# Nanobody variants against rice LOG4

The target is LOG4, a probable cytokinin riboside 5'-monophosphate phosphoribohydrolase from Oryza sativa subsp. japonica. The binder, a 122-residue nanobody (VHH), sits on a site formed by two helical stretches and the loops leading into them.

Target sequence: MDANHDKVVESGSRGGRGPVRTICVFCGSRRGNRPSFSAAALDLGKQLVERELDLVYGGGSGGLMGLVSKTVHDGGRHVLGVIPSALLPEEVSGETLGEAKVVRDMHERKSEMAKHADAFIALPGGYGTIEELLEIIAWAQLGIHNKPVGLLNVDGYYNNLLSLFDKGVEEGFIDAAARNIFVLADNAGELLTKLTEAAAAAAAAVEGGDGDQVDGEATAAAAGLKRKRS

Starting nanobody: EVKLVESGGGLVQPGGSLRLSCAASGFTFSNFIMAWYRQTPGKQRDLVADILNEDTIDYGDSVKGRFTISRDNTKNTVYLQMNSLKPEDTAVYYCTAINYLASSDDKPTISWGQGTQVTVSS

The predicted pose of the binder on its target:
Amino acid sequence: MDANHDKVVESGSRGGRGPVRTICVFCGSRRGNRPSFSAAALDLGKQLVERELDLVYGGGSGGLMGLVSKTVHDGGRHVLGVIPSALLPEEVSGETLGEAKVVRDMHERKSEMAKHADAFIALPGGYGTIEELLEIIAWAQLGIHNKPVGLLNVDGYYNNLLSLFDKGVEEGFIDAAARNIFVLADNAGELLTKLTEAAAAAAAAVEGGDGDQVDGEATAAAAGLKRKRS
Amino acid sequence: EVKLVESGGGLVQPGGSLRLSCAASGFTFSNFIMAWYRQTPGKQRDLVADILNEDTIDYGDSVKGRFTISRDNTKNTVYLQMNSLKPEDTAVYYCTAINYLASSDDKPTISWGQGTQVTVSS
């Protein structure tokens, strides 16, 4: 049996940390000043649907968030929006698409989004999007999670951020290995392929560590092999 | 081939109104996000307004409450009603179509009109 075991089986399967099924998307609450940003959000939503992937996002109805969430929802996939109670008036302008979870604050929002995700993608956005991206990169660097992280660099939007990371490597603040924590592409299809490959490689490494099961159980627990049932 | 033709630009005094139109041809209009972008000399282009298939509409902060985007799918035309015009609204206004083909593996495509000048001065 091919992938059906990974899709349906309990956390005890080889794919208990297995294939990517749910993508968390960080993106702007506005459309931005280039139509290519909206085009990328629509394309990502289409690719998620075609690959039978579900969405977790910030729960807003506007901007790129609204485009991705509507595309995925209209395509018949599960959509989970995570919304801090204080932001309901600003981010939600009508019926909530898919499932909504209201949380207390921004810290709980980020924690809840990460719990439900098998991988992360950043689309263009402002400070909130960049902060979420940097946090999930830092968590991976610290070993809090080993989930793949993708950056969709639409029309070079993130070029200056990438240059800052390269400067960080040059000046000794970022390890060369840490600079490669995330995968990069300029289109959704290629990015998702890279994310899926990264997730498969990470899953193979965890399962191949049987000799470390005694030490490896402690190491896996320390490395964030913890599963949160929510 | 996709063609977008803007019209309705011109010179207007502060506080005045203009209505821009964008006639579209060469595609199934109802499947597109239609938008207006503007460019002030020496500045980058910015979003004025866009409209999705489902009456989902977004406005730039500086025009919200003064401008209204609408579309007529029977005429393949998008409109921008601009009220309470200010000198800051002086720009070339571009119509944009973002094609989302539900039944195709093609990436979304973006088409631009040639632009229409709006000048707000006394």

On the target, a loop carrying R30, R31 and N33 leads into a helix that presents nonpolar P35, A39 and L42, then charged D43, K46 and E50. The second helix contributes G66, L67, K70 and T71. Numbering is sequential along each chain and follows no antibody scheme. All structures are modeled, and the effects on binding are estimates that no experiment has tested.

## T28P/Y100I/S104A/D105G

In the starting CDR3, Y100 lies against target L42 and K46, S104 makes a backbone hydrogen bond with K46, and D105 sits near the like-charged target E50. T28 in CDR1 has no steady contact.

The predicted effect is negative, so the starting design stays. I100 touches target L42, D43 and K46, A104 keeps the hydrogen bond, G105 removes the charge conflict, and P28 remains out of contact. These contacts do not explain the loss.

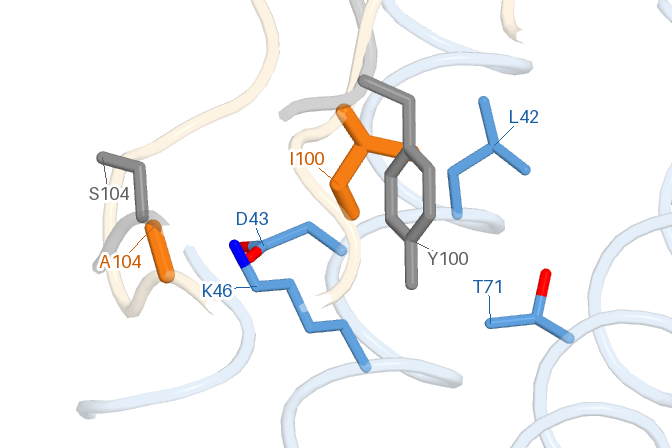
Y100I and S104A near target L42, D43 and K46, with old side chains in gray, new ones in orange and target residues in blue. Only one of the repeated predictions is pictured each time, with dashes for its possible hydrogen bonds; the text follows the consensus of the predictions, so the two can differ.

## E54P/Y100F/D106E/P108I

E54 in CDR2 has no steady partner. In CDR3, Y100 contacts target L42 and K46, D106 grazes K46, and P108 rests on target A39 and D43.

By the model, this mutant is about as likely to bind as the start, and it is not kept. P54 reaches target M1 and K70, E106 forms a backbone hydrogen bond with target K46, and I108 adds target L42. F100 loses target K46 and framework L47 loses target R31, so gains and losses may cancel.

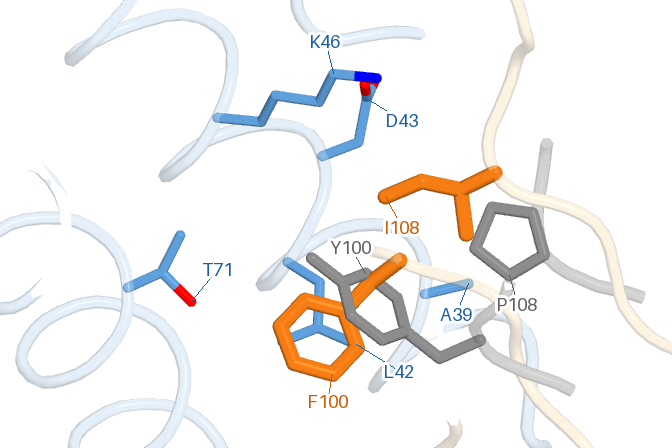
P108I and Y100F with target A39, L42, D43 and K46.

## I33Y/D50Q/Y100T/D106E

I33 in CDR1 touches target L42, and D50 in CDR2 forms a salt bridge with target R31. Y100 meets target L42 and K46, and D106 brushes the latter.

The mutant is far less likely to bind, by the model, and is dropped. It has no reliable placement on the target. Removing the charge that pairs with target R31 is a plausible cause, though any of the replacements could contribute.

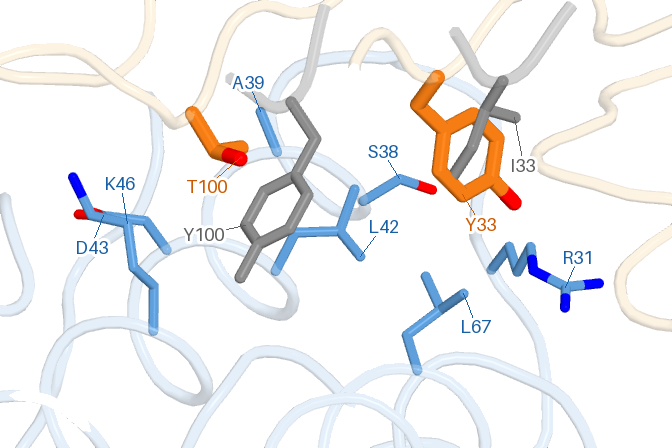
Y100T and I33Y with target R31, L42, K46 and L67.

## T56F/L101F

Both original residues make only glancing contact, T56 in CDR2 with target R31 and L101 in CDR3 with target K46.

The predicted effect is positive, and this mutant becomes the best design so far. F56 lies against target G66 and K70, while F101 makes a backbone hydrogen bond with target K46. Glycine leaves room on a helix surface, which may suit a flat ring, but the gain cannot be assigned to either replacement alone.

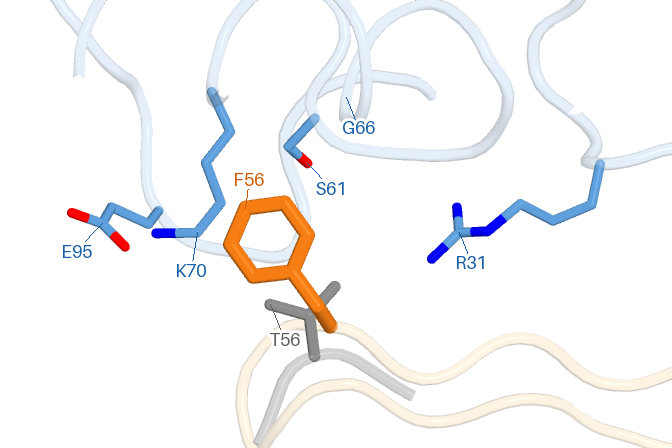
T56F beside target R31, G66 and K70.

## Y100F/S104Y

In the best design so far, Y100 contacts target L42 and K70 and hydrogen bonds to target D74. S104 lightly touches target K46 and E50.

The model makes this pair less likely to bind, and neither replacement is kept. F100 touches target L42, K46 and T71, and Y104 makes a backbone hydrogen bond with K46. Phenylalanine has no hydroxyl to offer target D74, which may account for part of the loss.

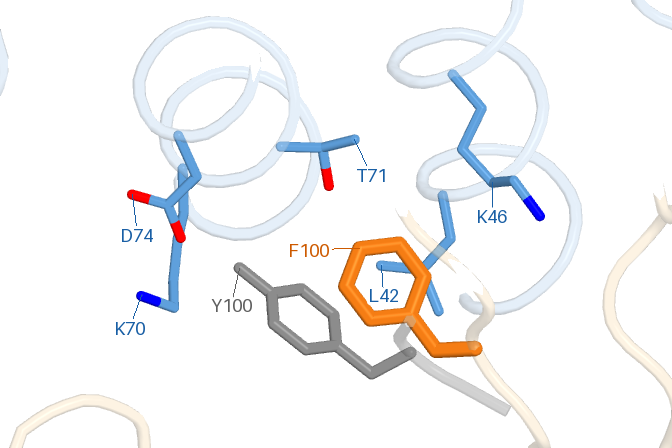
Y100F among target L42, K46, K70, T71 and D74.

## D50W

Binder D50 lies against target R31 and pairs with its positive charge.

The predicted effect is strongly negative, so aspartate stays. The model finds no dependable arrangement of the complex. Tryptophan removes the charge and adds a bulky ring, and either could disrupt the fit around the arginine.

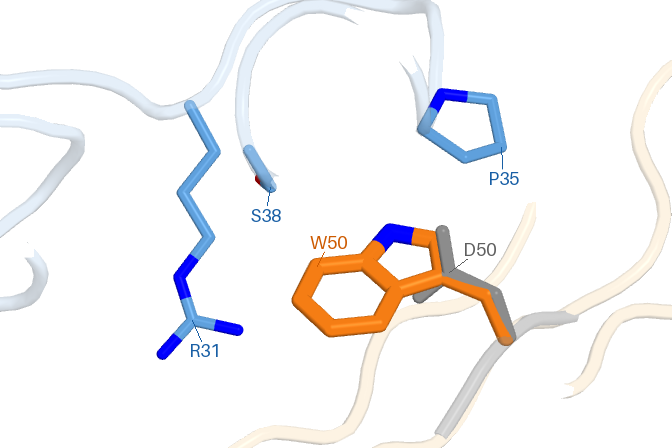
D50W near target R31, P35 and S38, with the old binder laid onto the new pose.

## Y100V

Binder Y100 spans target L42 and K70 and hydrogen bonds to target D74.

With valine, the nanobody is slightly less likely to bind, by the model, and tyrosine is retained. V100 keeps only target L42, and binder F56 loses target G66. The small penalty suggests that the ring and hydroxyl help but are not essential.

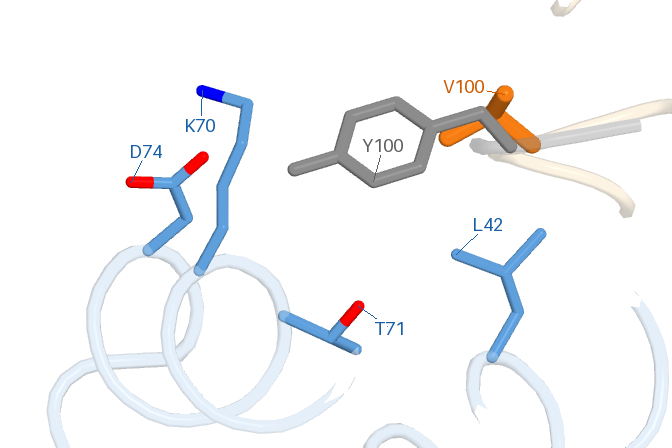
Y100V with target L42, K70, T71 and D74.

## I110Y

I110 in CDR3 covers target P35, S36 and A39 at the start of the first helix.

This replacement has a large negative predicted effect and is discarded. No trustworthy pose emerges, so the new contacts are unknown. A long, polar-tipped ring may not fit where the compact isoleucine meets the helix.

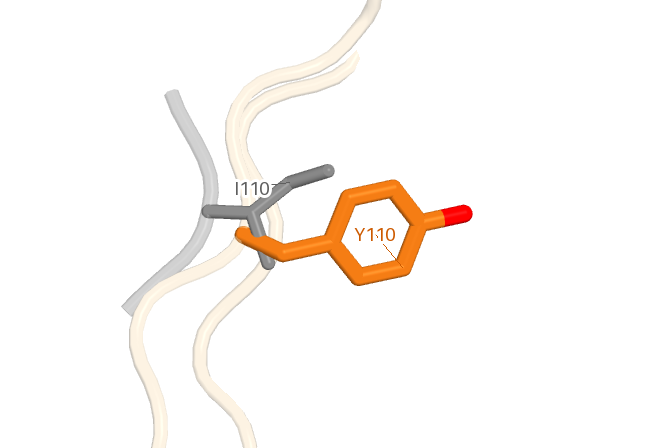
I110Y with the old binder laid onto the new pose and no target residue close enough to draw.

## D50Y

The replacement removes the carboxylate through which binder D50 pairs with target R31.

By the model, binding is far less likely, and D50 is kept. The mutant cannot be placed with confidence. Tyrosine can hydrogen bond and stack against arginine, but here that apparently does not substitute for a small, charged partner.

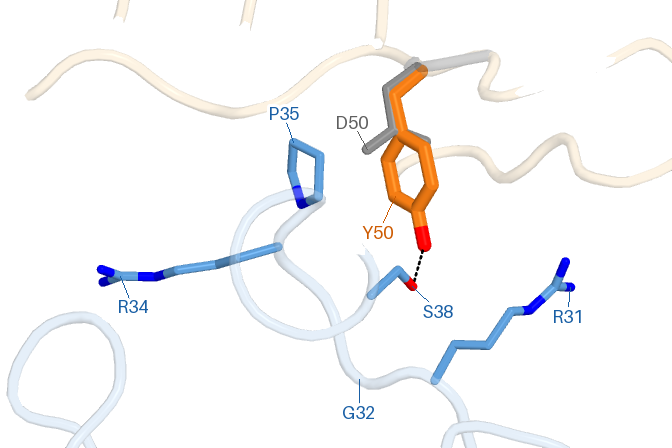
D50Y near target R31, R34, P35 and S38, with the old binder superimposed on the new pose.

## Y100H/F101W

Y100 contacts target L42, K70 and D74, while F101 makes a backbone hydrogen bond with target K46.

The predicted effect is negative, and the best design so far is unchanged. H100 retains only target L42, and W101 keeps the backbone bond. Binder S103 gains target K46 and Q47, but D106 loses its bond to K46 and I110 loses target A39. The cost may therefore be spread across CDR3.

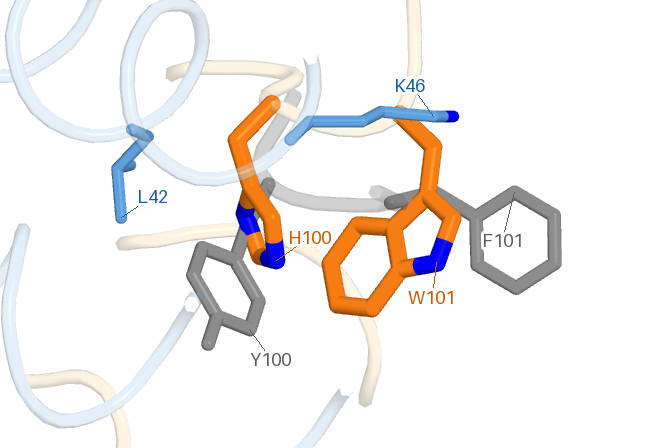
Y100H and F101W near target L42 and K46, with the old binder laid onto the new pose.

## I33F/F56T/N99I/D106W

I33 touches target L42 and L67, and F56 rests on target G66 and K70. In CDR3, N99 grazes target L42 and D106 has a backbone hydrogen bond with target K46.

This mutant is less likely to bind, by the model, and is set aside. F33 adds target S38, but T56 and W106 make only faint contacts and I99 has no steady one. Binder L52 also loses target K70. Looser contact around target K46 and K70 may outweigh the added packing.

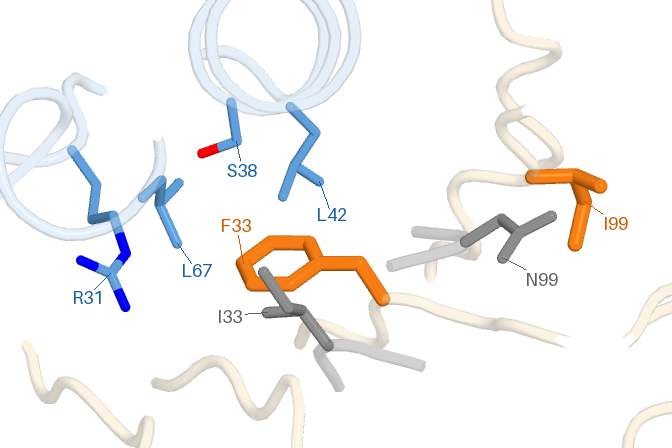
I33F and N99I with target S38, L42 and L67.

## D50L

Leucine replaces binder D50, the salt-bridge partner of target R31, with a nonpolar side chain of similar shape.

The predicted effect is strongly negative, and aspartate again stays. No reliable pose is found. Since leucine fares like the much larger aromatics, the missing charge is a likelier explanation than bulk alone.

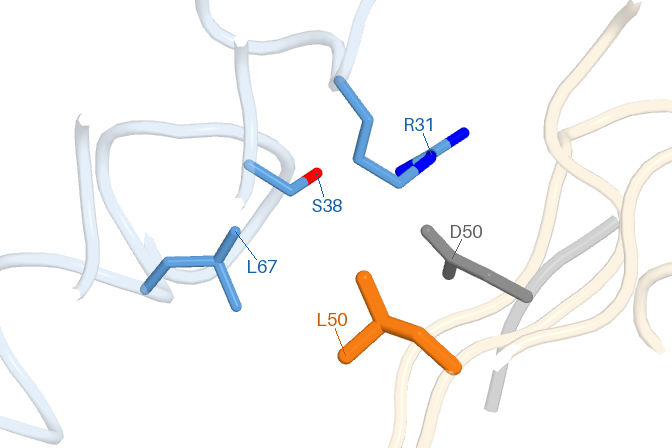
D50L with target R31, S38 and L67.

## I98V/Y100W/F101Y/P108R

All these positions are in CDR3. I98 touches target P35 and A39, Y100 reaches target L42, K70 and D74, F101 bonds with target K46, and P108 covers target A39, L42 and D43.

The model rates this mutant far less likely to bind, and it is not carried forward. The pose shifts: V98 keeps its partners, W100 moves to target T71, Y101 leans on target K46, and R108 has no steady contact. Like charges also approach, binder R45 to target R34 and binder D106 to target D155. Arginine may suit the largely nonpolar patch poorly, but its effect is not isolated.

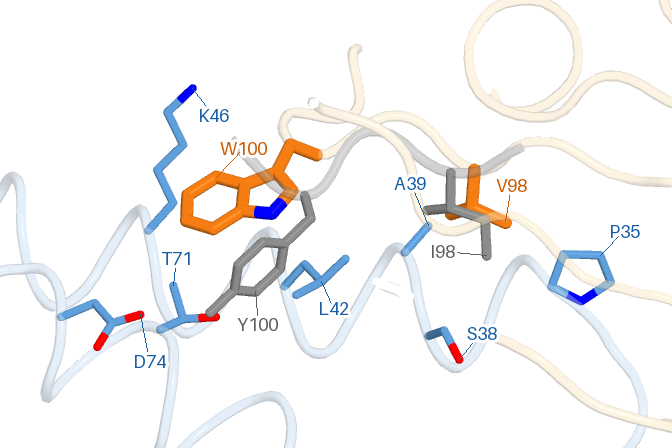
Y100W and I98V with target P35, A39, L42 and T71.

## I98L

Binder I98 sits on target P35 and A39. Leucine has the same size but branches farther from the backbone.

The mutant is more likely to bind, by the model, and I98L joins T56F/L101F in the best design so far. L98 contacts target S38, A39 and L42, and binder F56 gains target R31. The different branching probably fits this stretch of helix better in this background.

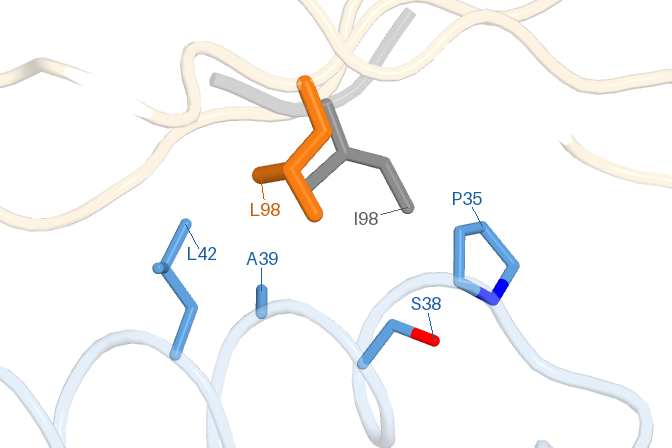
I98L against target P35, S38, A39 and L42.

## F56H/L98M/Y100Q/F101Q

F56 now touches target R31, G66, L67 and K70, and L98 covers target S38, A39 and L42. Y100 contacts target L42, K70 and D74, while F101 brushes target K46.

The predicted effect is large and negative, so none of the replacements is kept. The model gives no convincing pose. Exchanging several aromatic residues for more polar ones may remove too much nonpolar surface at once.

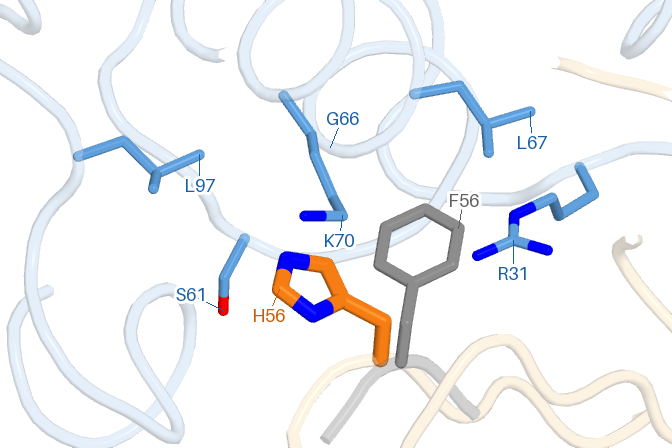
F56H with target R31, G66, L67 and K70.

## I33L/D58E/L98I/A102L

I33 only grazes target L67, as A102 does target K46. D58 in CDR2 forms a salt bridge with target R31, and L98 lies on target S38, A39 and L42.

Binding is more likely, by the model, and this mutant becomes the best design so far. E58 keeps the salt bridge and hydrogen bonds to the backbone of target R31 and G63. L33 settles against target L42 and L67, I98 touches target P35, S38 and A39, and L102 remains peripheral. Glutamate's longer reach and the packing of L33 are plausible contributors, though neither is tested alone. The gain comes even with I98L reversed.

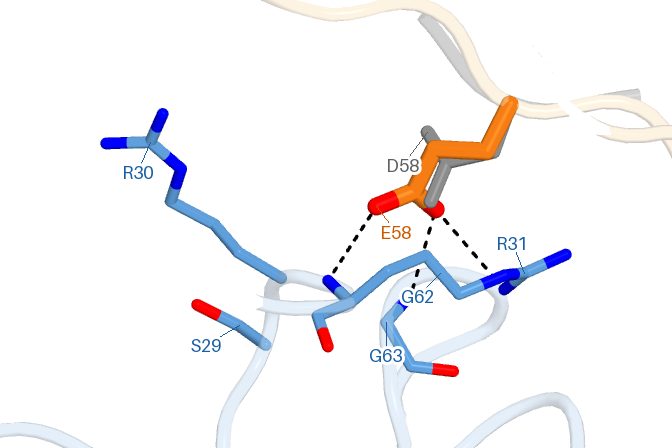
D58E beside target R30, R31, G62 and G63.

## F56S

Binder F56 rests on target G66, L67 and K70 in the second helix.

The predicted effect is roughly neutral, and phenylalanine stays. S56 keeps only target K70, while binder L102 gains a backbone hydrogen bond with target K46. The ring appears dispensable in this background, perhaps because E58 now helps hold CDR2 in place.

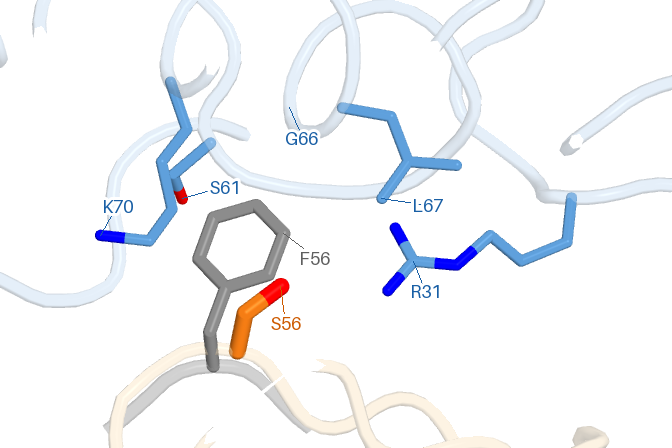
F56S with target G66, L67 and K70.

## P108M

P108 in CDR3 lies against target A39 and D43.

By the model, the likelihood of binding is about unchanged, and proline is retained. M108 adds target L42 and binder Y100 regains target K70, while binder I98 loses target S38. The position seems to accept a longer nonpolar side chain without benefiting from it.

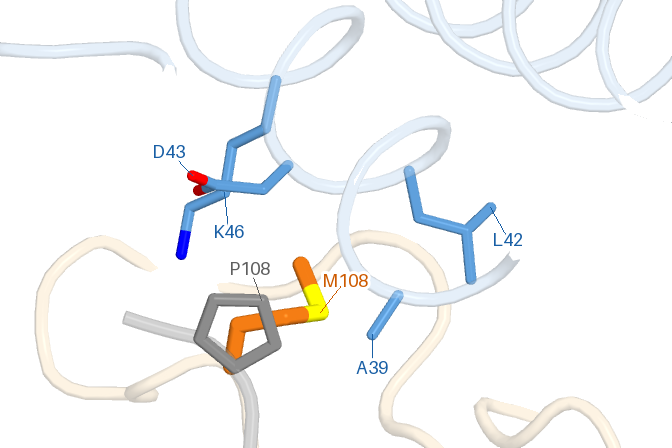
P108M with target A39, L42, D43 and K46.

## The final design and what the target favors

The best design overall is I33L/T56F/D58E/L101F/A102L relative to the start. By the model, it is far more likely to bind than the starting nanobody, and its interface is predicted with confidence.

Final nanobody: EVKLVESGGGLVQPGGSLRLSCAASGFTFSNFLMAWYRQTPGKQRDLVADILNEDFIEYGDSVKGRFTISRDNTKNTVYLQMNSLKPEDTAVYYCTAINYFLSSDDKPTISWGQGTQVTVSS

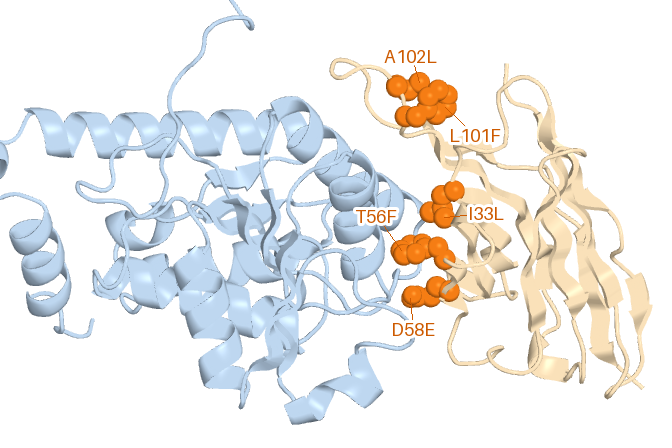
The final complex, with the target in pale blue, the binder in pale orange and side chains that differ from the start as orange spheres.

The predictions favor acidic binder residues facing the target's arginine loop. D50 and E58 pair with target R31, and framework D61 pairs with target R30. The evidence is strongest for D50, where every uncharged replacement tried comes with a large predicted loss.

Along the target's first helix, the predictions favor well-fitted nonpolar side chains: leucine or isoleucine at binder positions 33 and 98, isoleucine at 110, and proline or methionine at 108. Framework Y37 and W112 also cover target P35 but are never varied. Tyrosine is modestly preferred to valine at binder position 100, while position 56 accepts phenylalanine or serine in the final background.

The changes to avoid, by the model, are removing the charge of D50 and placing tyrosine at 110. Multiple replacements that make the contact residues more polar, or that combine arginine at 108 with tryptophan at 100, are also strongly disfavored.